Designing a nanobody against Clostridium ribosomal protein L13

The target is ribosomal protein L13 from Clostridium, or possibly one domain of it: MSNDVNIILEKIKMSPKVRSGNDLIVVLSSNAVKLSTERFNEAVEYIWECKLVKILKVERRGIYIAKIYVDVTT

The starting binder is a 118-residue nanobody: QLQLVESGGGLVQAGGSLRLSCTASGSVKLWGWFRQGPGKEREFVASINSKTGRTYYADSVKGRFTISRDNAKNTLYLQMNSLKSEDTAVYYCAAVEDTDDDNSETHWGKGTRVTVSS

Co-folded model of the target and the binder:
């Protein structure tokens, strides 16, 4: 588990949660963590592929993921 | 200004295969394929990190499409197998130039049309 992955997972845990219907959602911008655009994207793609959290969707700026929508409903 | 030229699009029957290519005018650190179907938003298809070779795919194409690159030729490929009608789209090459700064600007090709008939 890389340090970058843990930074993002901890940030998700500490982030404000928004209720949308029956879902509890965290919206995380790449700017909310102190990672380069490249490191953020590599870590997010790992998190998504390994299903470490449930990513509902992403917003991209070109190829790079700029924002993720995470379902944190327990 | 990084220039991208796609080729390889065309008409193919469902179940068929097609290979797309994209050549860049300079060094690339991150490549991608995107597509835009009729009446749809442009969507991510696949990406490859030019240095590590690590790949990522949209769920809709996993197991059917393979992205690859040839760094010596500054060329990106997309092998598309088991094509379906829903794969009909204009396919765009995308790239981020390999520079010394924190440049994250994505450059786009003009696109190549793929039509999958049943």
């Amino acid at each position: 588990m890389s340090n970058d992955v843990n930074i993002i997972l901890e940030k998700i845990k500490m982030s404000p949660k928004v209720r949308s219907g029956n879902d509890l959602i965290v919206v995380l911008s790449s700017n909310a963590v102190k990672l380069s655009t490249e490191r953020f994207n590599e870590a997010v793609e790992y998190i998504w592929e390994c299903k470490l959290v449930k990513i509902l969707k992403v917003e991209r700026r070109g190829i790079y993921i700029a924002k993720i929508y995470v379902d944190v409903t327990t | 200004q990084l220039q991208l030229v796609e080729s390889g699009g065309g008409l193919v029957q469902a179940g068929g295969s097609l290979r797309l290519s994209c050549t860049a005018s300079g060094s690339v650190k991150l490549w991608g394929w995107f597509r835009q179907g009729p009446g749809k938003e442009r969507e991510f298809v696949a990406s490859i990190n030019s240095k590590t070779g690590r790949t990522y795919y949209a769920d809709s194409v996993k197991g059917r499409f393979t992205i690859s690159r040839d760094n010596a030729k500054n060329t990106l490929y997309l092998q598309m197998n088991s094509l379906k009608s829903e794969d009909t789209a204009v396919y765009y090459c995308a790239a981020v130039e390999d520079t010394d700064d924190d440049n994250s600007e994505t450059h786009w090709g003009k696109g190549t049309r793929v039509t999958v008939s049943s």

Residues are numbered sequentially along each chain, without an antibody numbering scheme. Every structure and effect described here is computed, and none has been confirmed by experiment.

The nanobody sits across two parts of the target. On a patch of strand and loop, binder L30, F34, A94 and T106 surround target I63, binder L30, V96 and S104 meet target Y64, and binder F34 and F44 rest against target R60. Along an acidic helix, binder K29 forms a salt bridge with target E38, binder N49 hydrogen-bonds to target E42, and binder Y56 leans on target E45.

All mutations are in the binder. Each variant is compared with the reference, meaning the best design so far.

1. Y56I with A94L may make the binder far less potent than the reference, the prediction suggests. The old side chains touch target E45 and I63, respectively, while the variant has no reliable pose. Either losing the aromatic ring or adding bulk at position 94 could be responsible.

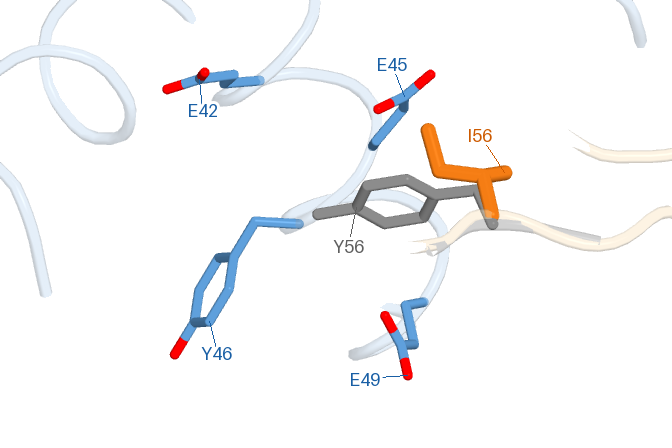
Y56I laid onto the earlier pose near target E42, E45, Y46 and E49, with the old side chain gray, the new one orange and target residues blue. These views use one predicted model apiece and draw its polar contacts as dashes; only those that persist from model to model count as bonds in the text.

2. The V96A and T106L variant is one to drop, with far worse predicted binding. Binder V96 lies against target Y64, and binder T106 touches target G62 and I63, hydrogen-bonding to the latter's backbone. Alanine offers less surface and leucine has no hydroxyl, either of which may explain why the placement becomes uncertain.

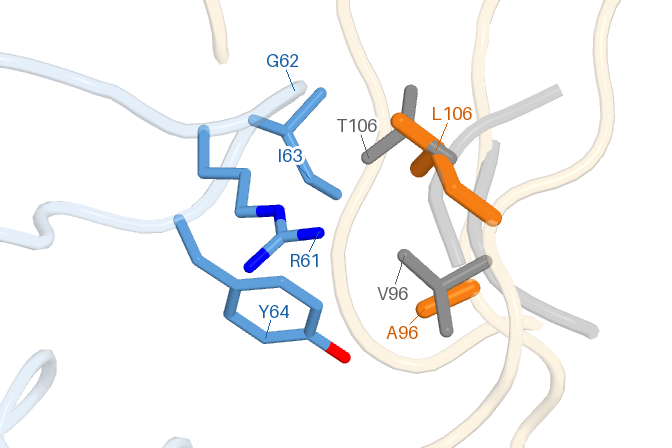
V96A and T106L beside target R61, G62, I63 and Y64.

3. Against the reference, N103D ties on predicted affinity and is not kept. Neither asparagine nor aspartate makes a lasting contact with the target, so the added charge seems to go unnoticed.

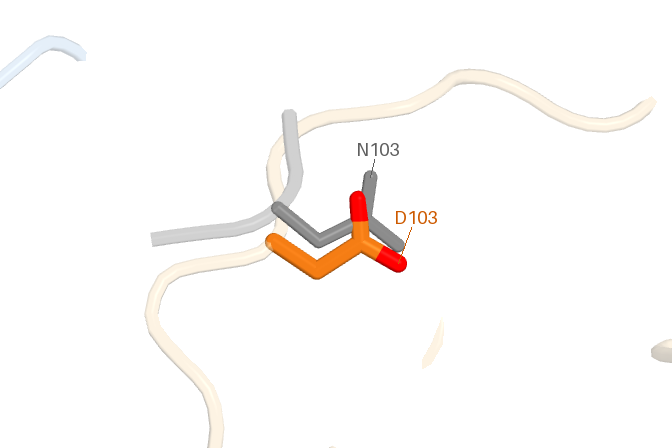
N103D, with no target residue near enough to draw.

4. When V96I is applied, binding is expected to weaken sharply. Valine fits against target Y64, but isoleucine, just one carbon larger, leaves no dependable pose. This suggests very little spare room beside the target's ring.

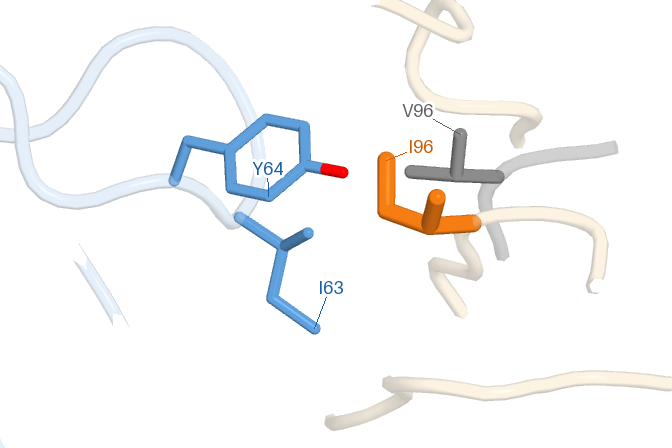
V96I beside target I63 and Y64.

5. According to the prediction, A94L alone binds far worse than the reference. Alanine's methyl group sits against target I63, and with leucine the binder cannot be placed reliably. Crowding is the likely cause, and it could account for the first variant's loss without any help from Y56I.

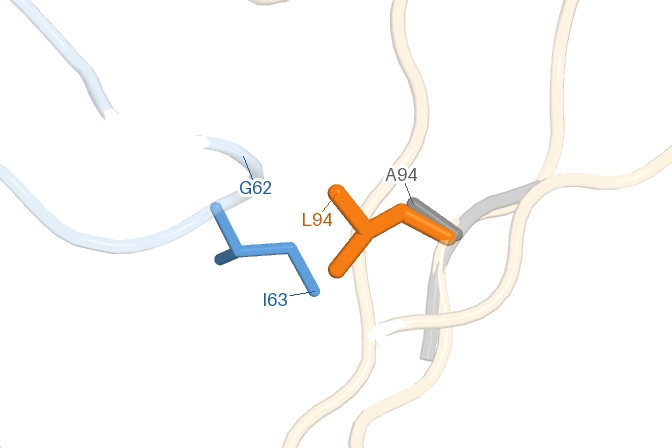
A94L laid onto the earlier pose, with target G62 and I63.

6. The R54E variant is predicted to bind worse. Arginine only grazes target E42, yet with glutamate the pose is uncertain. Reversing the charge probably introduces repulsion from the acidic helix, which can act without close packing.

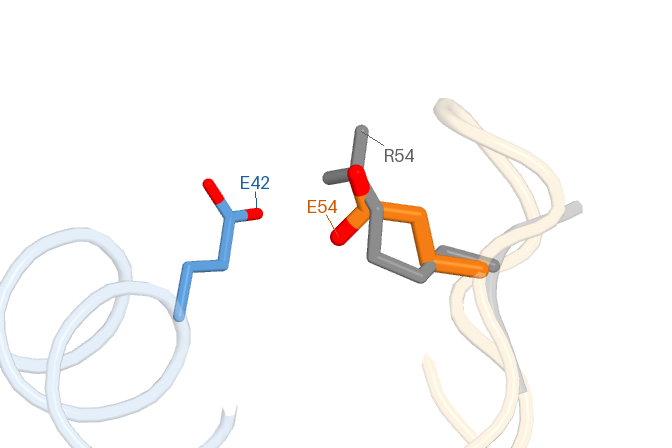
R54E near target E42.

7. K29Y with T106Y may leave the binder far less potent, as modelled. The pair removes the lysine that bridges to target E38 and puts a large ring where threonine meets target G62 and I63. No clear pose emerges, and the two effects cannot be separated.

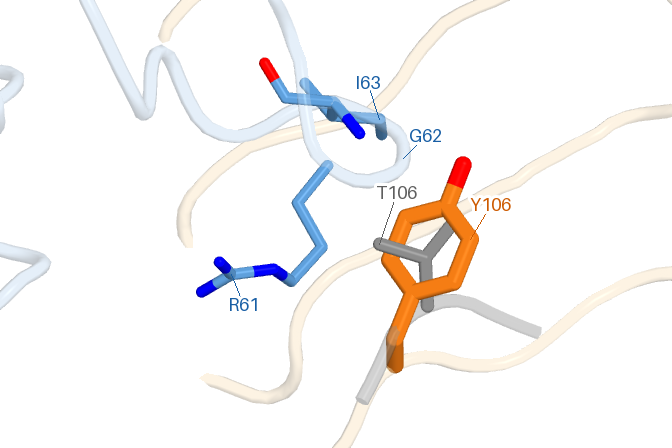
T106Y beside target R61, G62 and I63.

8. The G32L and N49R variant is a discard, with much weaker computed binding. In the reference, binder G32 just brushes target I63 and binder N49 hydrogen-bonds to target E42. The variant has no trustworthy pose. Leucine may not fit where glycine has no side chain, though this pairing cannot establish that.

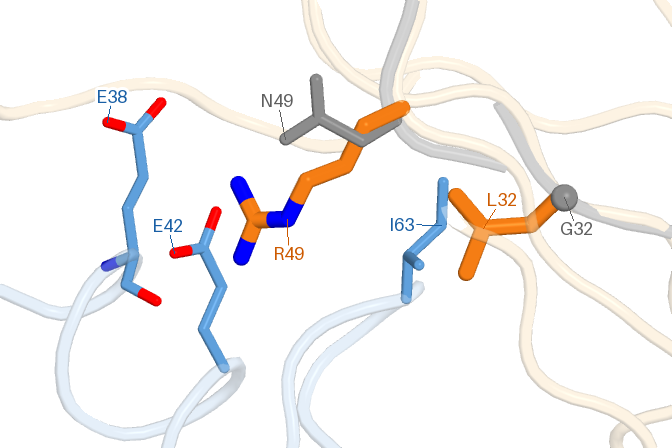
G32L and N49R laid onto the earlier pose, with target E38, E42 and I63.

9. Against the reference, T55P wins on predicted affinity and is carried forward. Neither threonine nor proline holds a steady contact with the target, so the contacts do not explain the gain.

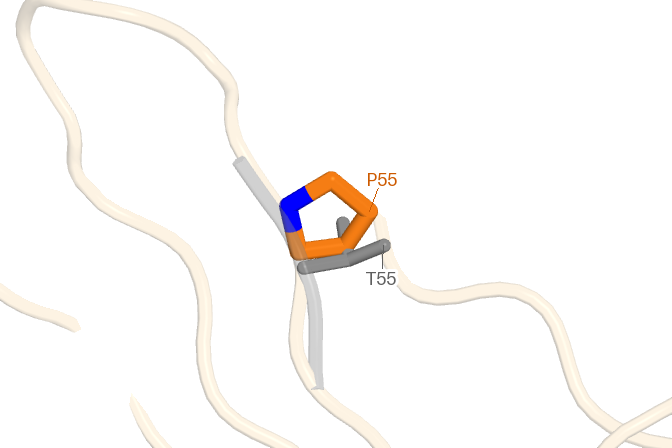
T55P, with no target residue near enough to draw.

10. When N49R and N103D are applied, modelled binding stays about the same. Binder N49 only skims target E42 in the current reference, whereas arginine forms salt bridges with target E38, E42 and E45. Binder position 103 still has no steady partner. The cost of pulling charged groups away from water may offset the new bridges, and the reference stands.

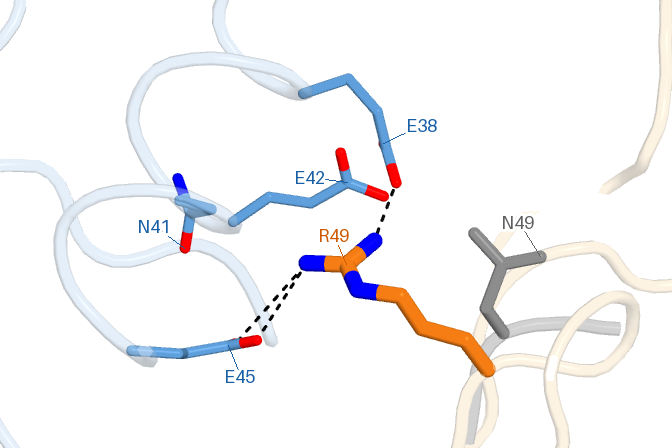
N49R among target E38, N41, E42 and E45.

11. According to the prediction, G32R with A94L binds far worse than the reference. Glycine lightly touches target I63 and alanine rests against it, but enlarging both leaves no credible pose. That fits the idea of crowding, although A94L is so damaging alone that little can be said about G32R.

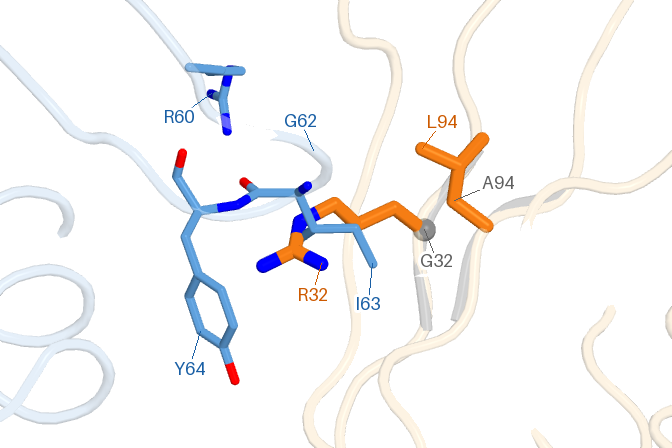
G32R and A94L laid onto the earlier pose, with target R60, G62, I63 and Y64.

12. The N49R and Y56N variant is predicted to bind better, and both mutations join T55P in the reference. Arginine again turns a glancing contact into salt bridges with target E38, E42 and E45. Where tyrosine touches target E45 and E49, asparagine keeps only E45. Elsewhere, binder D102 gains contacts with target S36 and T37, including a hydrogen bond to the T37 backbone, while binder A94 and S104 lose target I63 and Y64, respectively. The binder seems to settle differently, and neither mutation can take sole credit.

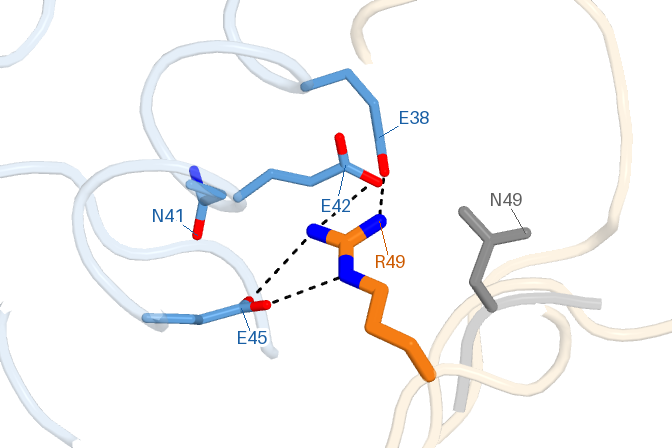
N49R beside target E38, N41, E42 and E45.

13. N56F may render the binder more potent, going by the prediction, and it becomes part of the reference. Asparagine reaches only target E45, while phenylalanine spans target E45, W48 and E49. Its ring plausibly benefits from covering the tryptophan and the carbon stems of the glutamates. The gain comes despite binder D102 losing a hydrogen bond to the backbone of target E38.

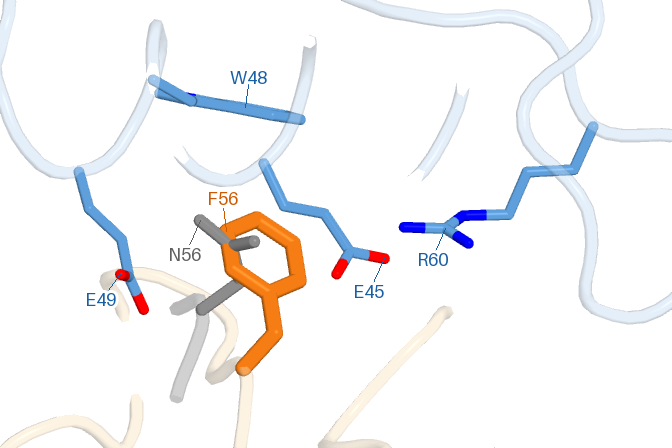
N56F beside target E45, W48, E49 and R60.

14. The R49N and P55T variant brings no real gain or loss in predicted binding, so the reference stays. Arginine's salt bridges give way to a hydrogen bond with target E42, and binder position 55 grazes target E49 either way. Binder R54 picks up a salt bridge to target E45, which may compensate. With F56 in the binder, neither R49 nor P55 appears essential.

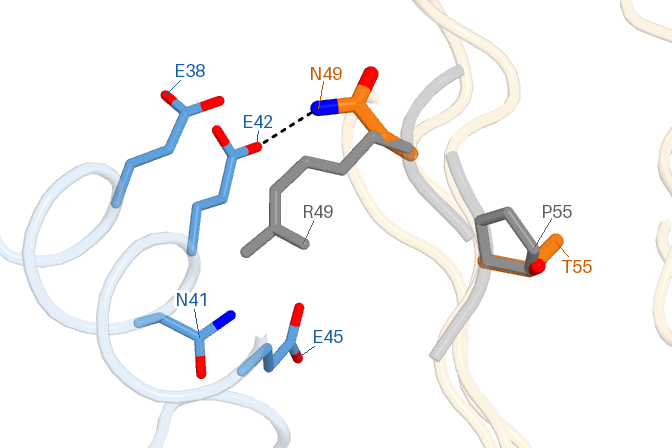
R49N and P55T, with target E38, N41, E42 and E45.

15. Against the reference, K29V with F56E loses heavily on predicted affinity. Lysine lies against target E38, whereas valine scarcely reaches target E38 and Y64. Glutamate gives up the ring's packing on the helix and, although it bridges to target R60, sits near the like charge of target E45. Lost packing and repulsion may both contribute, but neither mutation is tested alone.

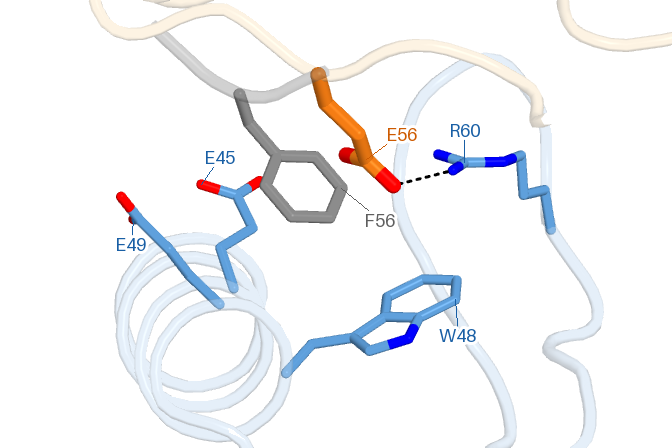
F56E beside target E45, W48, E49 and R60.

16. When D102I is applied, binding is expected to weaken greatly. Aspartate nestles against target S36 and T37 and hydrogen-bonds to both the backbone and side chain of T37. Isoleucine instead makes only a faint contact with target V58. A bulky hydrophobic residue here may favor a different arrangement, so the lost bonds need not be the cause.

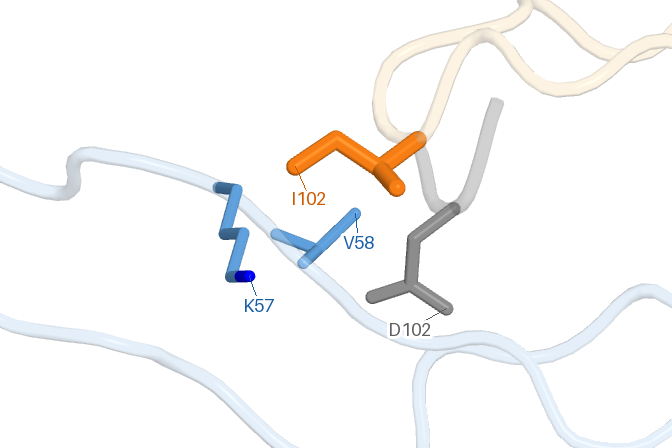
D102I with the old binder laid onto the new pose, near target K57 and V58.

17. According to the prediction, R49N alone binds much like the reference and is not adopted. A hydrogen bond to target E42 replaces the salt bridges, and binder S104 gains contact with target T37. Arginine's extensive network apparently offers little net advantage over a neutral polar side chain.

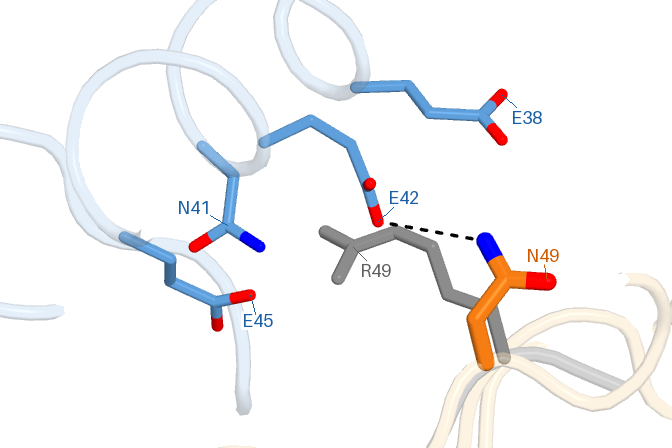
R49N among target E38, N41, E42 and E45.

18. The P55R variant is predicted to bind about as well, and proline stays. Both residues merely brush target E49. A positive charge at this edge of the interface forms no salt bridge and seems to add nothing.

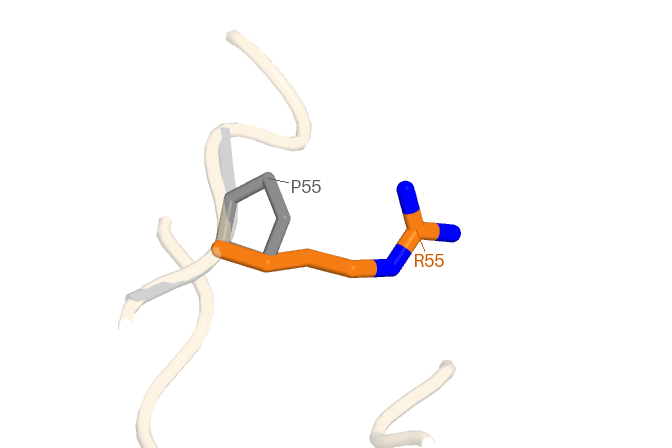
P55R, with no target residue near enough to draw.

19. D102T may leave the binder about as potent as the reference, by computed estimate, and is not kept. Threonine loses aspartate's contacts with target S36 and T37 and makes no steady ones of its own. Those contacts therefore look dispensable, suggesting that the trouble with D102I lies in what isoleucine introduces.

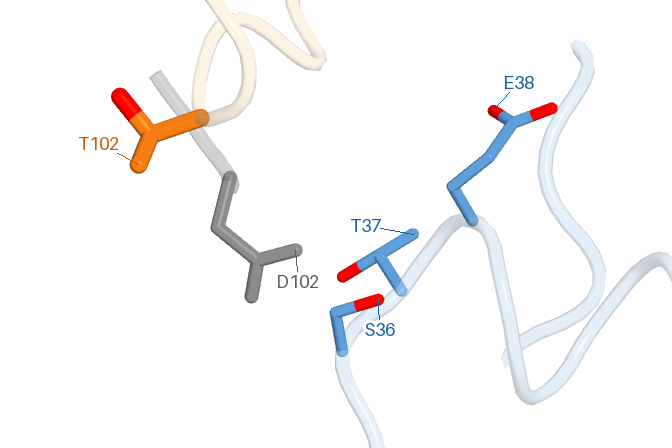
D102T near target S36, T37 and E38.

The best design comes from variant 13 and carries N49R, T55P and Y56F relative to the start. Its predicted binding is far better than the starting design's, and its interface is modelled with confidence.

Its sequence is: QLQLVESGGGLVQAGGSLRLSCTASGSVKLWGWFRQGPGKEREFVASIRSKTGRPFYADSVKGRFTISRDNAKNTLYLQMNSLKSEDTAVYYCAAVEDTDDDNSETHWGKGTRVTVSS

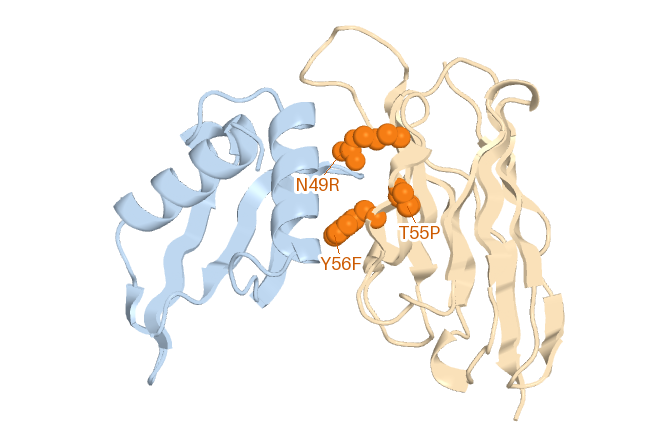
The final complex, with the target pale blue, the binder pale orange and the side chains that differ from the start as orange spheres.

What does this target want from a binder? The predictions favor a close fit around target R60, G62, I63 and Y64, supplied by the binder's hydrophobic L30, F34, F44, V96 and W108, along with T106 and its hydrogen bond to the target backbone. They favor keeping binder A94 and V96 at their present size, since enlarging either is very costly. Binder K29, G32 and T106 also look safest unchanged, though their replacements appear only in paired mutations.

On the helix, the clearest preference is for phenylalanine at binder position 56, covering target E45, W48 and E49. With that ring present, binder position 49 accepts arginine or asparagine, position 55 tolerates several side chains, and position 102 takes a small polar residue such as aspartate or threonine. The predictions argue against isoleucine at binder position 102, against glutamate at 54 and probably at 56, and against extra bulk beside target I63 and Y64.